# A nanobody against a YgjP-like metallopeptidase domain

This site on the YgjP-like metallopeptidase domain-containing protein from Bacillota mixes aliphatic side chains with polar groups and exposed backbone. A binder has to cover the greasy surface while replacing the hydrogen bonds that nearby groups lose as water leaves. All complexes here are modelled, and all binding outcomes are predicted from them, not measured.

Target: MTLENGDILFYLGEKRILNVIREQRSRAKVKCVLDRILMWVPYEADYAFKRECLEKWYRKEALSLIEEKAGQFAESLAVHFENIRIKDQKSRWGSCSSKGNLNFNWRIIMAPEPVCDYVIIHELCHLIFMDHSVNFWNLVESACPRYQQYKKWLKENGKKLYPF

Starting nanobody: QVQLQESGGGLVQAGGSLRLSCAASGYDLSKVPVGWYRQAPGKEREFVAAIMGGGITVYADSVKGRFTISRDNAKNTVYLQMNSLKPEDTAVYYCAAFDLELHEFAYWGQGTQVTVSS

Co-folded model of the target and the binder:
Amino acid sequence: MTLENGDILFYLGEKRILNVIREQRSRAKVKCVLDRILMWVPYEADYAFKRECLEKWYRKEALSLIEEKAGQFAESLAVHFENIRIKDQKSRWGSCSSKGNLNFNWRIIMAPEPVCDYVIIHELCHLIFMDHSVNFWNLVESACPRYQQYKKWLKENGKKLYPF
Amino acid sequence: QVQLQESGGGLVQAGGSLRLSCAASGYDLSKVPVGWYRQAPGKEREFVAAIMGGGITVYADSVKGRFTISRDNAKNTVYLQMNSLKPEDTAVYYCAAFDLELHEFAYWGQGTQVTVSS
């Protein structure tokens, strides 16, 4: 993907069409309007500039979305987490420390909403069971009955979350 | 001081039922996960069941379909209904309440004995 007009990106599994708008400016602006991601860039913006702007926008959206969802799920489960941090680790989609700090790869917000929700719920369940025992998976299933489909989706489709 | 007290244990024949209760003082069970664990002689303590927020429950595979955990928030009490009891269910049963800040089951009762005879 070269980050040009018409490139397809995803937000919670929904297509977003990239519109690159070149004008006289020093800073980029990114805004989602309906099915479009509008990116205003300087006339001379290259791929590296556009990639950085788009990643910054996705990271900001991911933090906002994940904090809201994690807060709602945590309240529902009657658990408490400390901080949420946004990462870009290829080895995993999320993690939970023993101190209750949650980390998420920002790219999970490109996945279908149920898959994104599964990743968040998975890390919240680590607040109860820090391992991947049968008891951990039983809790995940209770909180997210179709979790096996979403886990499978990530295994089979995780590369789609790396368009750039 | 957080205190959890289990009751309802005893001797029962295989196939029978018991209802365990866990009442708390000094701690609001409605706002935290509450669990049941058990320990048979010579064995490690094992998870039995837990009740989370929003009516979410989780069970060990060995008790699914036979045991039901529930909560009465007005009485600050959690219950374990144990049906179709087996000799292998014989153990001391402990109630445990989660500490959200410590991220662990930090408060434990003294335990109640359940003995299932063949």
């Amino acid at each position: 993907m070269t980050l040009e007009n018409g490139d397809i990106l995803f937000y919670l599994g929904e297509k977003r069409i990239l519109n690159v708008i070149r004008e006289q400016r020093s800073r980029a602006k990114v805004k989602c309007v309906l099915d479009r991601i509008l990116m205003w860039v300087p006339y001379e913006a290259d791929y590296a500039f556009k990639r950085e702007c788009l990643e910054k926008w996705y990271r900001k959206e991911a933090l906002s979305l994940i904090e809201e969802k994690a807060g709602q799920f945590a309240e529902s489960l009657a658990v408490h987490f400390e901080n949420i941090r946004i990462k870009d680790q290829k080895s995993r989609w999320g993690s939970c420390s023993s101190k209750g700090n949650l980390n998420f790869n920002w790219r999970i917000i490109m996945a279908p909403e149920p898959v994104c929700d599964y990743v968040i719920i998975h890390e919240l369940c680590h607040l109860i069971f820090m391992d991947h025992s049968v008891n951990f998976w039983n809790l995940v299933e209770s909180a997210c009955p179709r979790y096996q489909q979403y886990k499978k989706w990530l295994k089979e489709n995780g590369k789609k979350l790396y368009p750039f | 001081q957080v205190q959890l007290q289990e009751s309802g244990g005893g001797l029962v024949q295989a196939g029978g039922s018991l209802r365990l209760s866990c009442a708390a003082s000094g701690y609001d069970l409605s706002k935290v996960p509450v669990g049941w664990y058990r320990q048979a002689p010579g064995k490690e303590r094992e998870f039995v069941a837990a009740i989370m927020g929003g009516g979410i429950t989780v069970y060990a595979d060995s008790v699914k379909g036979r045991f039901t955990i529930s909560r009465d928030n007005a009485k600050n009490t959690v219950y374990l209904q144990m049906n179709s009891l087996k000799p292998e269910d014989t153990a001391v049963y402990y109630c445990a309440a989660f500490d959200l800040e410590l991220h662990e089951f930090a408060y434990w009762g003294q335990g109640t004995q359940v003995t299932v005879s063949s």

Numbering is sequential along each chain, not by an antibody scheme. Each round alters the incumbent, the best design so far, and is compared with it.

## CDR2 and the target helices

Round 1 makes I56→H + Y59→H. Binder I56 rests against target L77 and S142, while the backbone of binder Y59 hydrogen-bonds to target N138. Probably, the pair leaves predicted binding much weaker. No reliable complex emerges, perhaps because histidine is too polar to replace isoleucine, though neither change is tested alone.

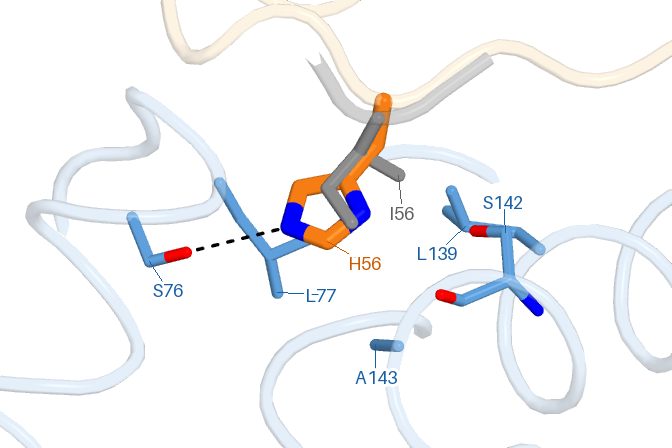
I56→H near target L77 and S142, with the old side chain gray, the new one orange and target residues blue. In every panel, a dashed line is a polar contact in that particular model; the text counts only contacts that most of the models share.

Round 2 tries I56→P + V58→T, altering the same isoleucine and a valine that touches target N138 and L139. For this variant, predicted binding deteriorates sharply. Its placement is uncertain; proline may distort CDR2, and threonine may bury an unpaired hydroxyl.

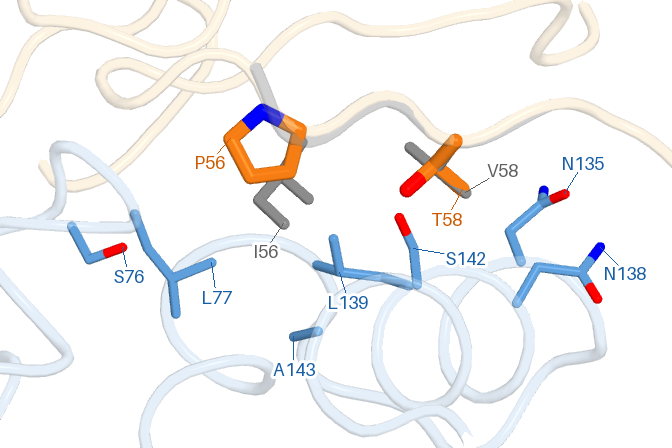
I56→P + V58→T, overlaid on the earlier pose, near target L77, N138 and L139.

Round 3 combines V32→S + P33→R + Y59→F, at residues that respectively graze target A78, contact I128 and bond through backbone to N138. The computed binding outlook is strongly negative. No dependable structure results, though arginine plausibly fits badly where compact proline sat.

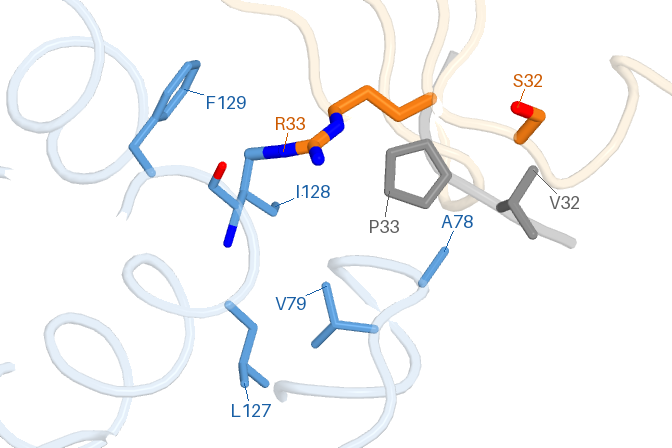
V32→S + P33→R near target A78 and I128.

## The target's helix end and neighbouring loops

Round 4 makes G53→I + I56→P + L100→Y. Binder G53 shares a backbone hydrogen bond with target L77, which binder I56 also touches; binder L100 in CDR3 meets target V79 and H80. The prediction is that these changes greatly weaken binding. The geometry is unresolved, and the proline, shared with round 2, is one suspect.

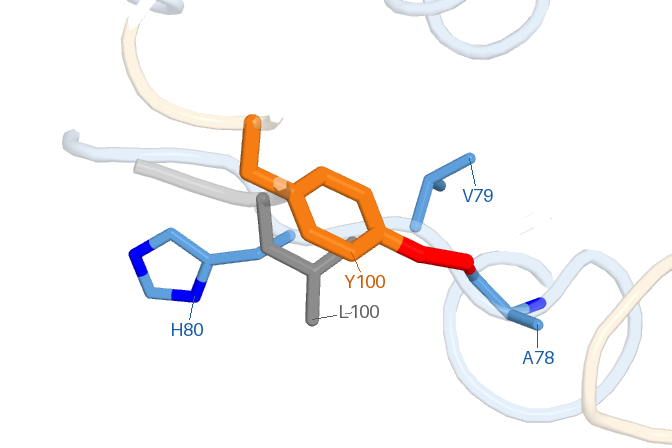
L100→Y near target V79 and H80.

Round 5 tries T57→S + E101→T + H103→Y. Binder T57 bonds through its backbone to target S142, binder E101 sits near the similarly negative target E82, and binder H103 lies against target H80, K99 and G100. The mutant looks like a large step backward in the model. It finds no settled position, possibly because tyrosine cannot reproduce histidine's hydrogen bond to the target K99 backbone.

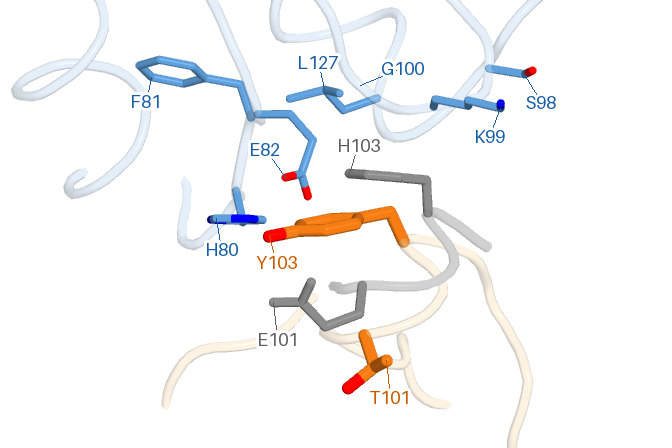
E101→T + H103→Y, overlaid on the earlier pose, near target H80, E82 and K99.

Round 6 combines G53→T + L100→T + L102→E. The glycine bonds to target L77, the first leucine touches target V79 and H80, and the second has no lasting partner. Probably, the set leaves predicted binding much tighter, and all three changes enter the incumbent.

Binder T53 hydrogen-bonds to the backbone of target E75 and S76, adds a backbone-to-backbone bond with S76 and leans on A78. Its hydroxyl may satisfy exposed carbonyls at the helix end, which glycine has no side chain to reach. Binder T100 only skims the target, and E102 makes no steady contact. Binder M52 gains target L77, and binder I56 trades target S142 for S76 and A143. Meanwhile, binder P33 leaves target I128, and binder G54 loses its bond to target S76. No single change can take the credit.

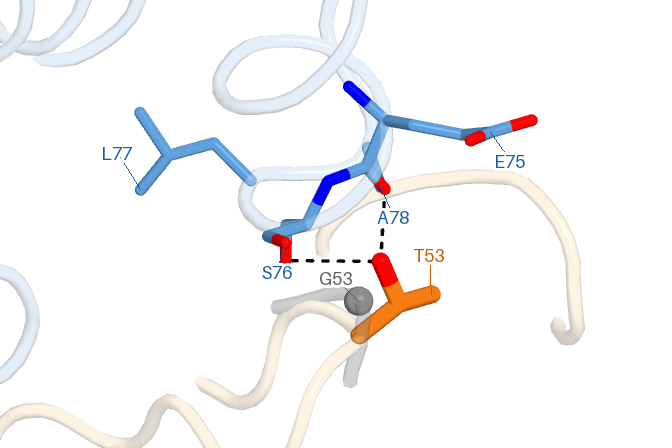
G53→T near target E75, S76 and A78.

Round 7 makes V32→N + E101→R + H103→R. The old residues respectively brush target A78, face E82 and hold K99 and G100. For this variant, modelled binding deteriorates. Binder N32 still grazes the target and R101 finds no stable partner, while R103 adds target L127 and a bond to the target S98 backbone. These contacts do not explain the loss.

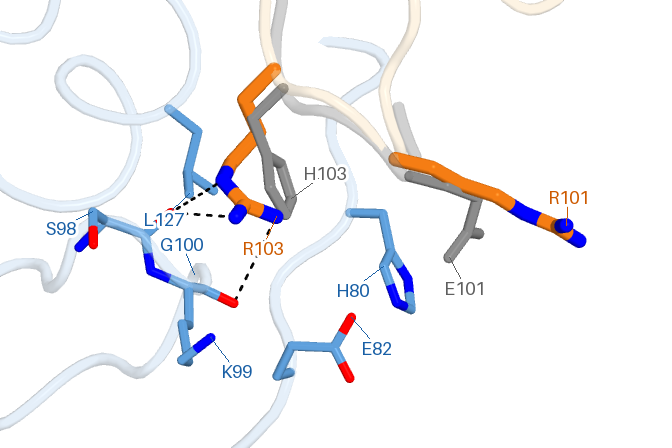
E101→R + H103→R near target E82, S98, K99 and L127.

## The hydrophobic patch around target I128

Round 8 tries K31→R + M52→V. The CDR1 lysine skims target A78, and the CDR2 methionine spans target L77 and I128. The predicted outlook is strongly negative. Both replacements keep those partners and binder P33 regains target I128, but binder T53 loses its backbone-to-backbone bond with target S76. Short, branched valine may shift CDR2.

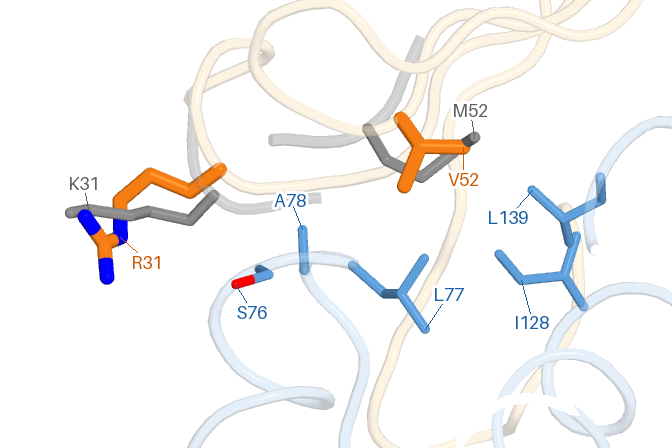
K31→R + M52→V near target L77, A78 and I128.

Round 9 combines P33→S + F98→Y + T100→F. The proline now rests on target A78, the phenylalanine on I128, and the threonine lightly meets target A78 through H80. The expectation is that the trio weakens binding severely. No trustworthy complex forms; a hydroxyl beside target I128 or extra bulk at binder position 100 could be responsible.

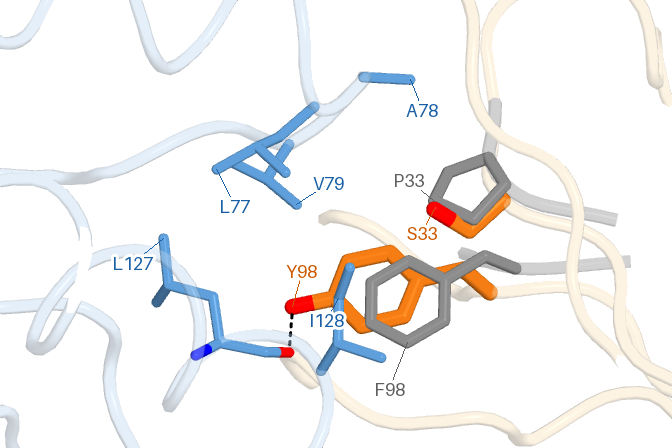
P33→S + F98→Y near target A78 and I128.

Round 10 makes V58→Q + F105→I. The valine sits against target N138 and L139, while the phenylalanine just reaches I128. The mutant looks like a major predicted setback. Its contacts cannot be assigned, but glutamine may be too long and polar for valine's place.

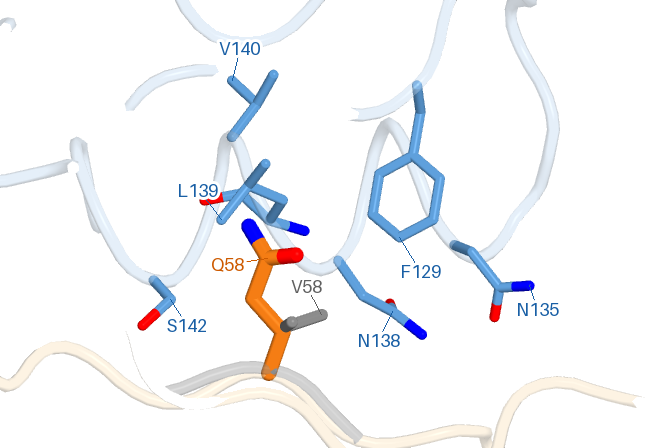
V58→Q, overlaid on the earlier pose, near target N138 and L139.

## Binder position 53 and the CDR3 edge

Round 11 tries V32→N + M52→V + T53→G. The valine grazes target A78, the methionine bridges L77 and I128, and the threonine bonds to E75 and S76. Probably, these changes leave computed binding less tight. Binder G53 and G54 resume their original backbone bonds, N32 and V52 make only glancing contact, and binder I56 slips from target S76 and L77 to S142. Smaller side chains plausibly loosen CDR2's fit.

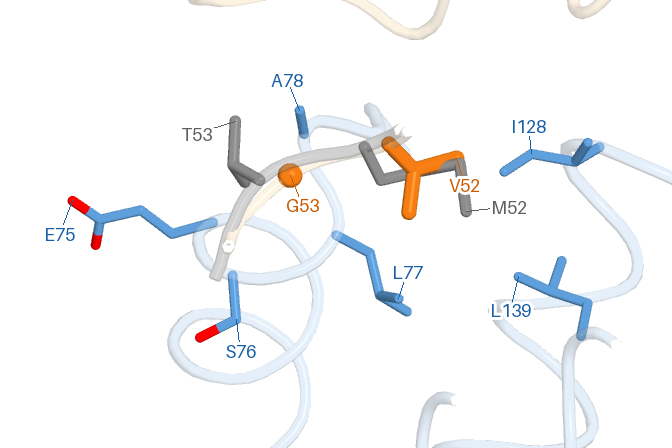
M52→V + T53→G near target S76, L77 and I128.

Round 12 pairs T53→G + H103→R, replacing residues bonded to the target backbone at E75 and S76, and at K99. For this variant, predicted binding deteriorates steeply. Binder R103 forms a salt bridge with target E82 and bonds to the backbone of S98 and K99, but binder G53 hardly meets the helix. An exposed salt bridge may be poor compensation for threonine's hydrogen bonds.

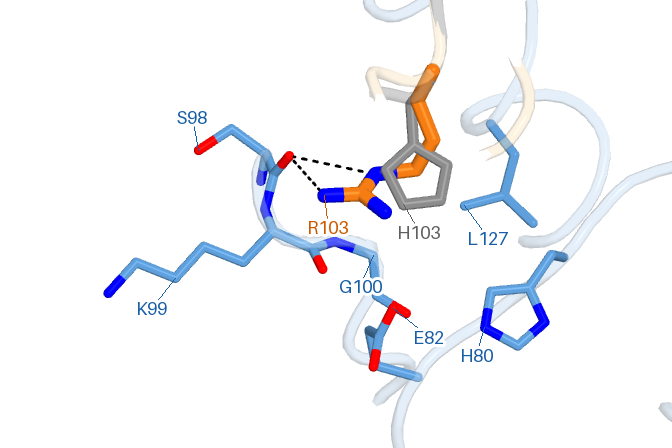
H103→R near target E82, S98 and K99.

Round 13 makes T53→L + T57→R + F98→K, at residues that respectively engage the target's helix end, S142 and I128. The modelled outlook is strongly negative. The binder cannot be placed reliably; burying lysine's charge against target I128 is one plausible cost.

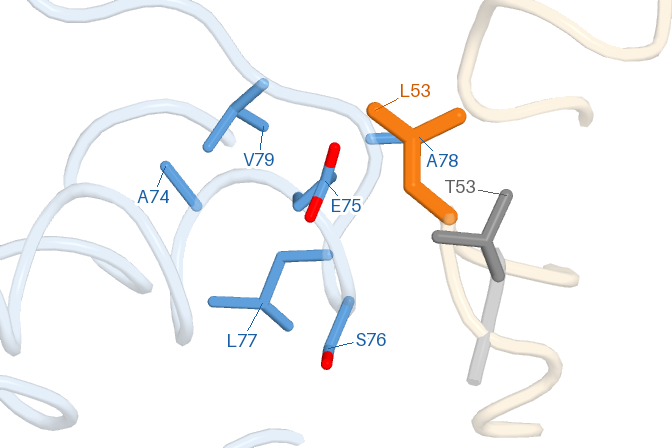
T53→L, overlaid on the earlier pose, near target E75, S76 and A78.

Round 14 tries P33→F + T100→H. The proline contacts target A78, and the threonine brushes the same loop. The prediction is that the pair weakens binding greatly. No convincing arrangement appears, perhaps because the larger rings crowd that loop.

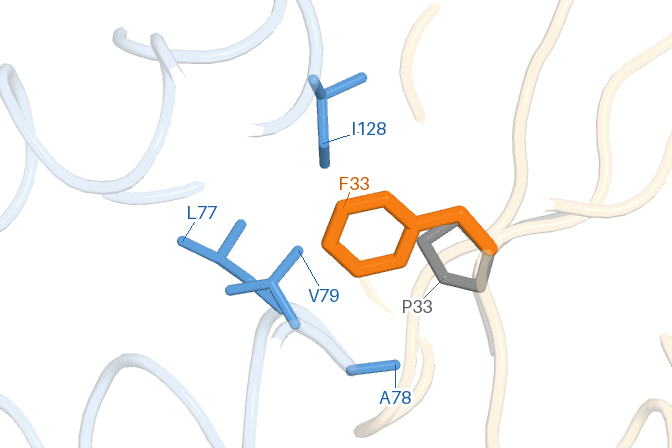
P33→F, overlaid on the earlier pose, near target A78 and I128.

Round 15 pairs T53→L + E101→L. The threonine bonds to target E75 and S76, and the glutamate lies near target E82. The mutant looks like an improvement in predicted binding and becomes the incumbent.

Binder L53 gives up the hydroxyl's bonds but keeps the backbone bond to target S76 and nestles against S76 and A78. Binder L101 covers target H80, whose backbone gains a hydrogen bond from binder H103. Added nonpolar contact and relief of charge repulsion may both contribute. The result also suggests that leucine alone does not account for round 13.

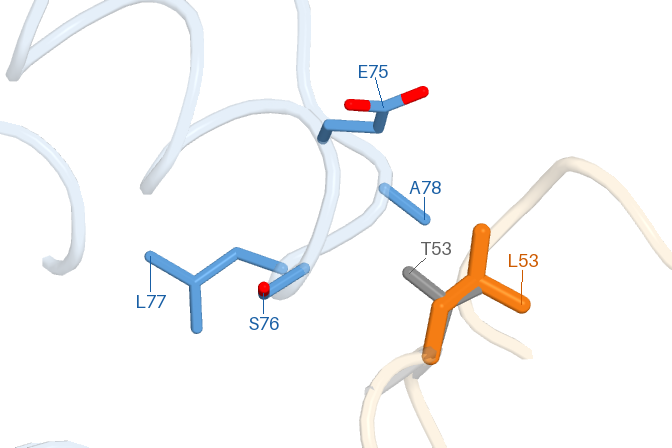
T53→L near target S76 and A78.

Round 16 makes L53→Y + T100→I. The leucine lies on target S76 and A78, and the threonine skims the adjoining loop. Probably, the pair leaves predicted binding far weaker. The complex is poorly defined, and either larger side chain might overfill its space.

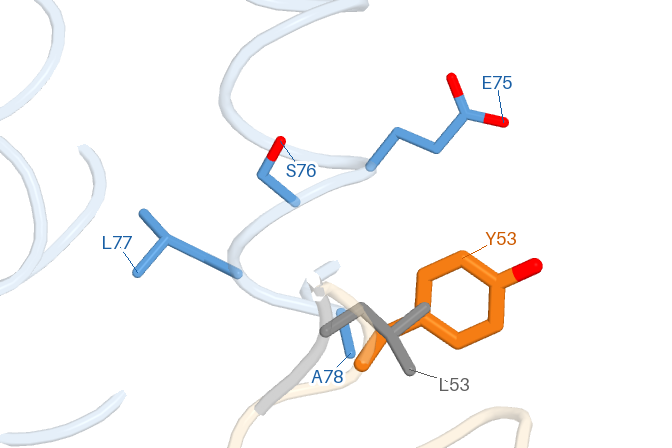
L53→Y, overlaid on the earlier pose, near target S76 and A78.

Round 17 tries L53→K + I56→T, at residues that together cover target S76, L77, A78 and A143. For this variant, expected binding deteriorates heavily. No clear binding mode remains, possibly because both replacements put polar groups against largely nonpolar surface.

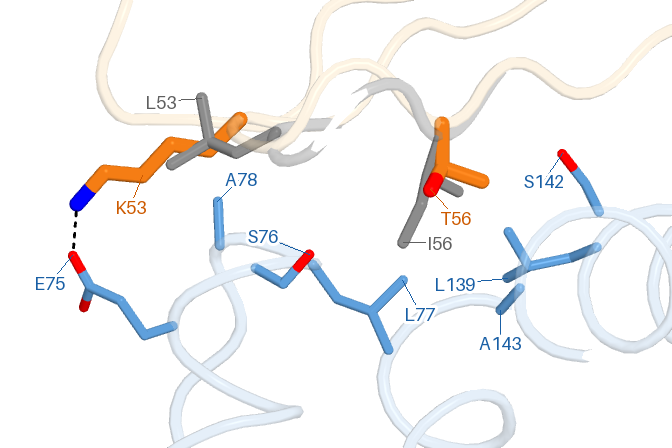
L53→K + I56→T near target S76, L77, A78 and A143.

## The whole interface

The best design comes from round 15 and carries G53→L + L100→T + E101→L + L102→E. Its modelled interface is confident, and it is predicted to bind far better than the start.

Final nanobody: QVQLQESGGGLVQAGGSLRLSCAASGYDLSKVPVGWYRQAPGKEREFVAAIMLGGITVYADSVKGRFTISRDNAKNTVYLQMNSLKPEDTAVYYCAAFDTLEHEFAYWGQGTQVTVSS

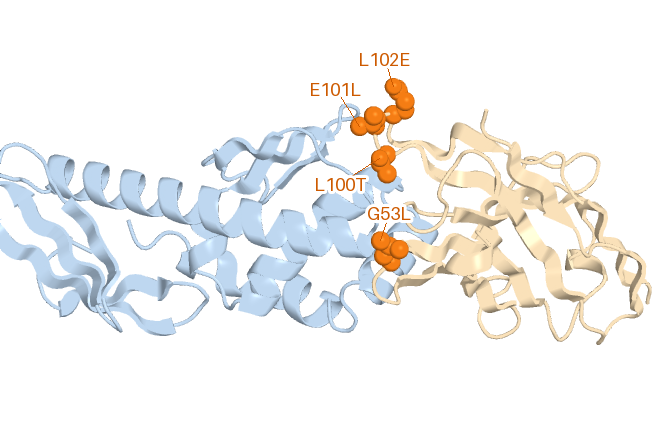
The final complex, with the target pale blue, the binder pale orange and side chains that differ from the start as orange spheres.

The predictions favor a nonpolar centre, with binder M52, I56, V58 and F98 covering target L77, I128, L139 and A143, and framework F47 against target F129 and N135. Around it, binder T57 hydrogen-bonds to target S142, and binder Y59, D61 and K64 to target N138. At binder position 53 they favor threonine or leucine, with a backbone bond to target S76. In CDR3 they favor a small T100, leucine at 101 against target H80, and histidine at 103 bonding to the target backbone.

The binder changes to avoid are polar residues or proline in the centre, a shortened residue 52, bulk at 33 or 100, and tyrosine or lysine at 53. Variants with arginine at 103 also fare worse despite added contacts. Because every round combines changes, each of these preferences remains an inference.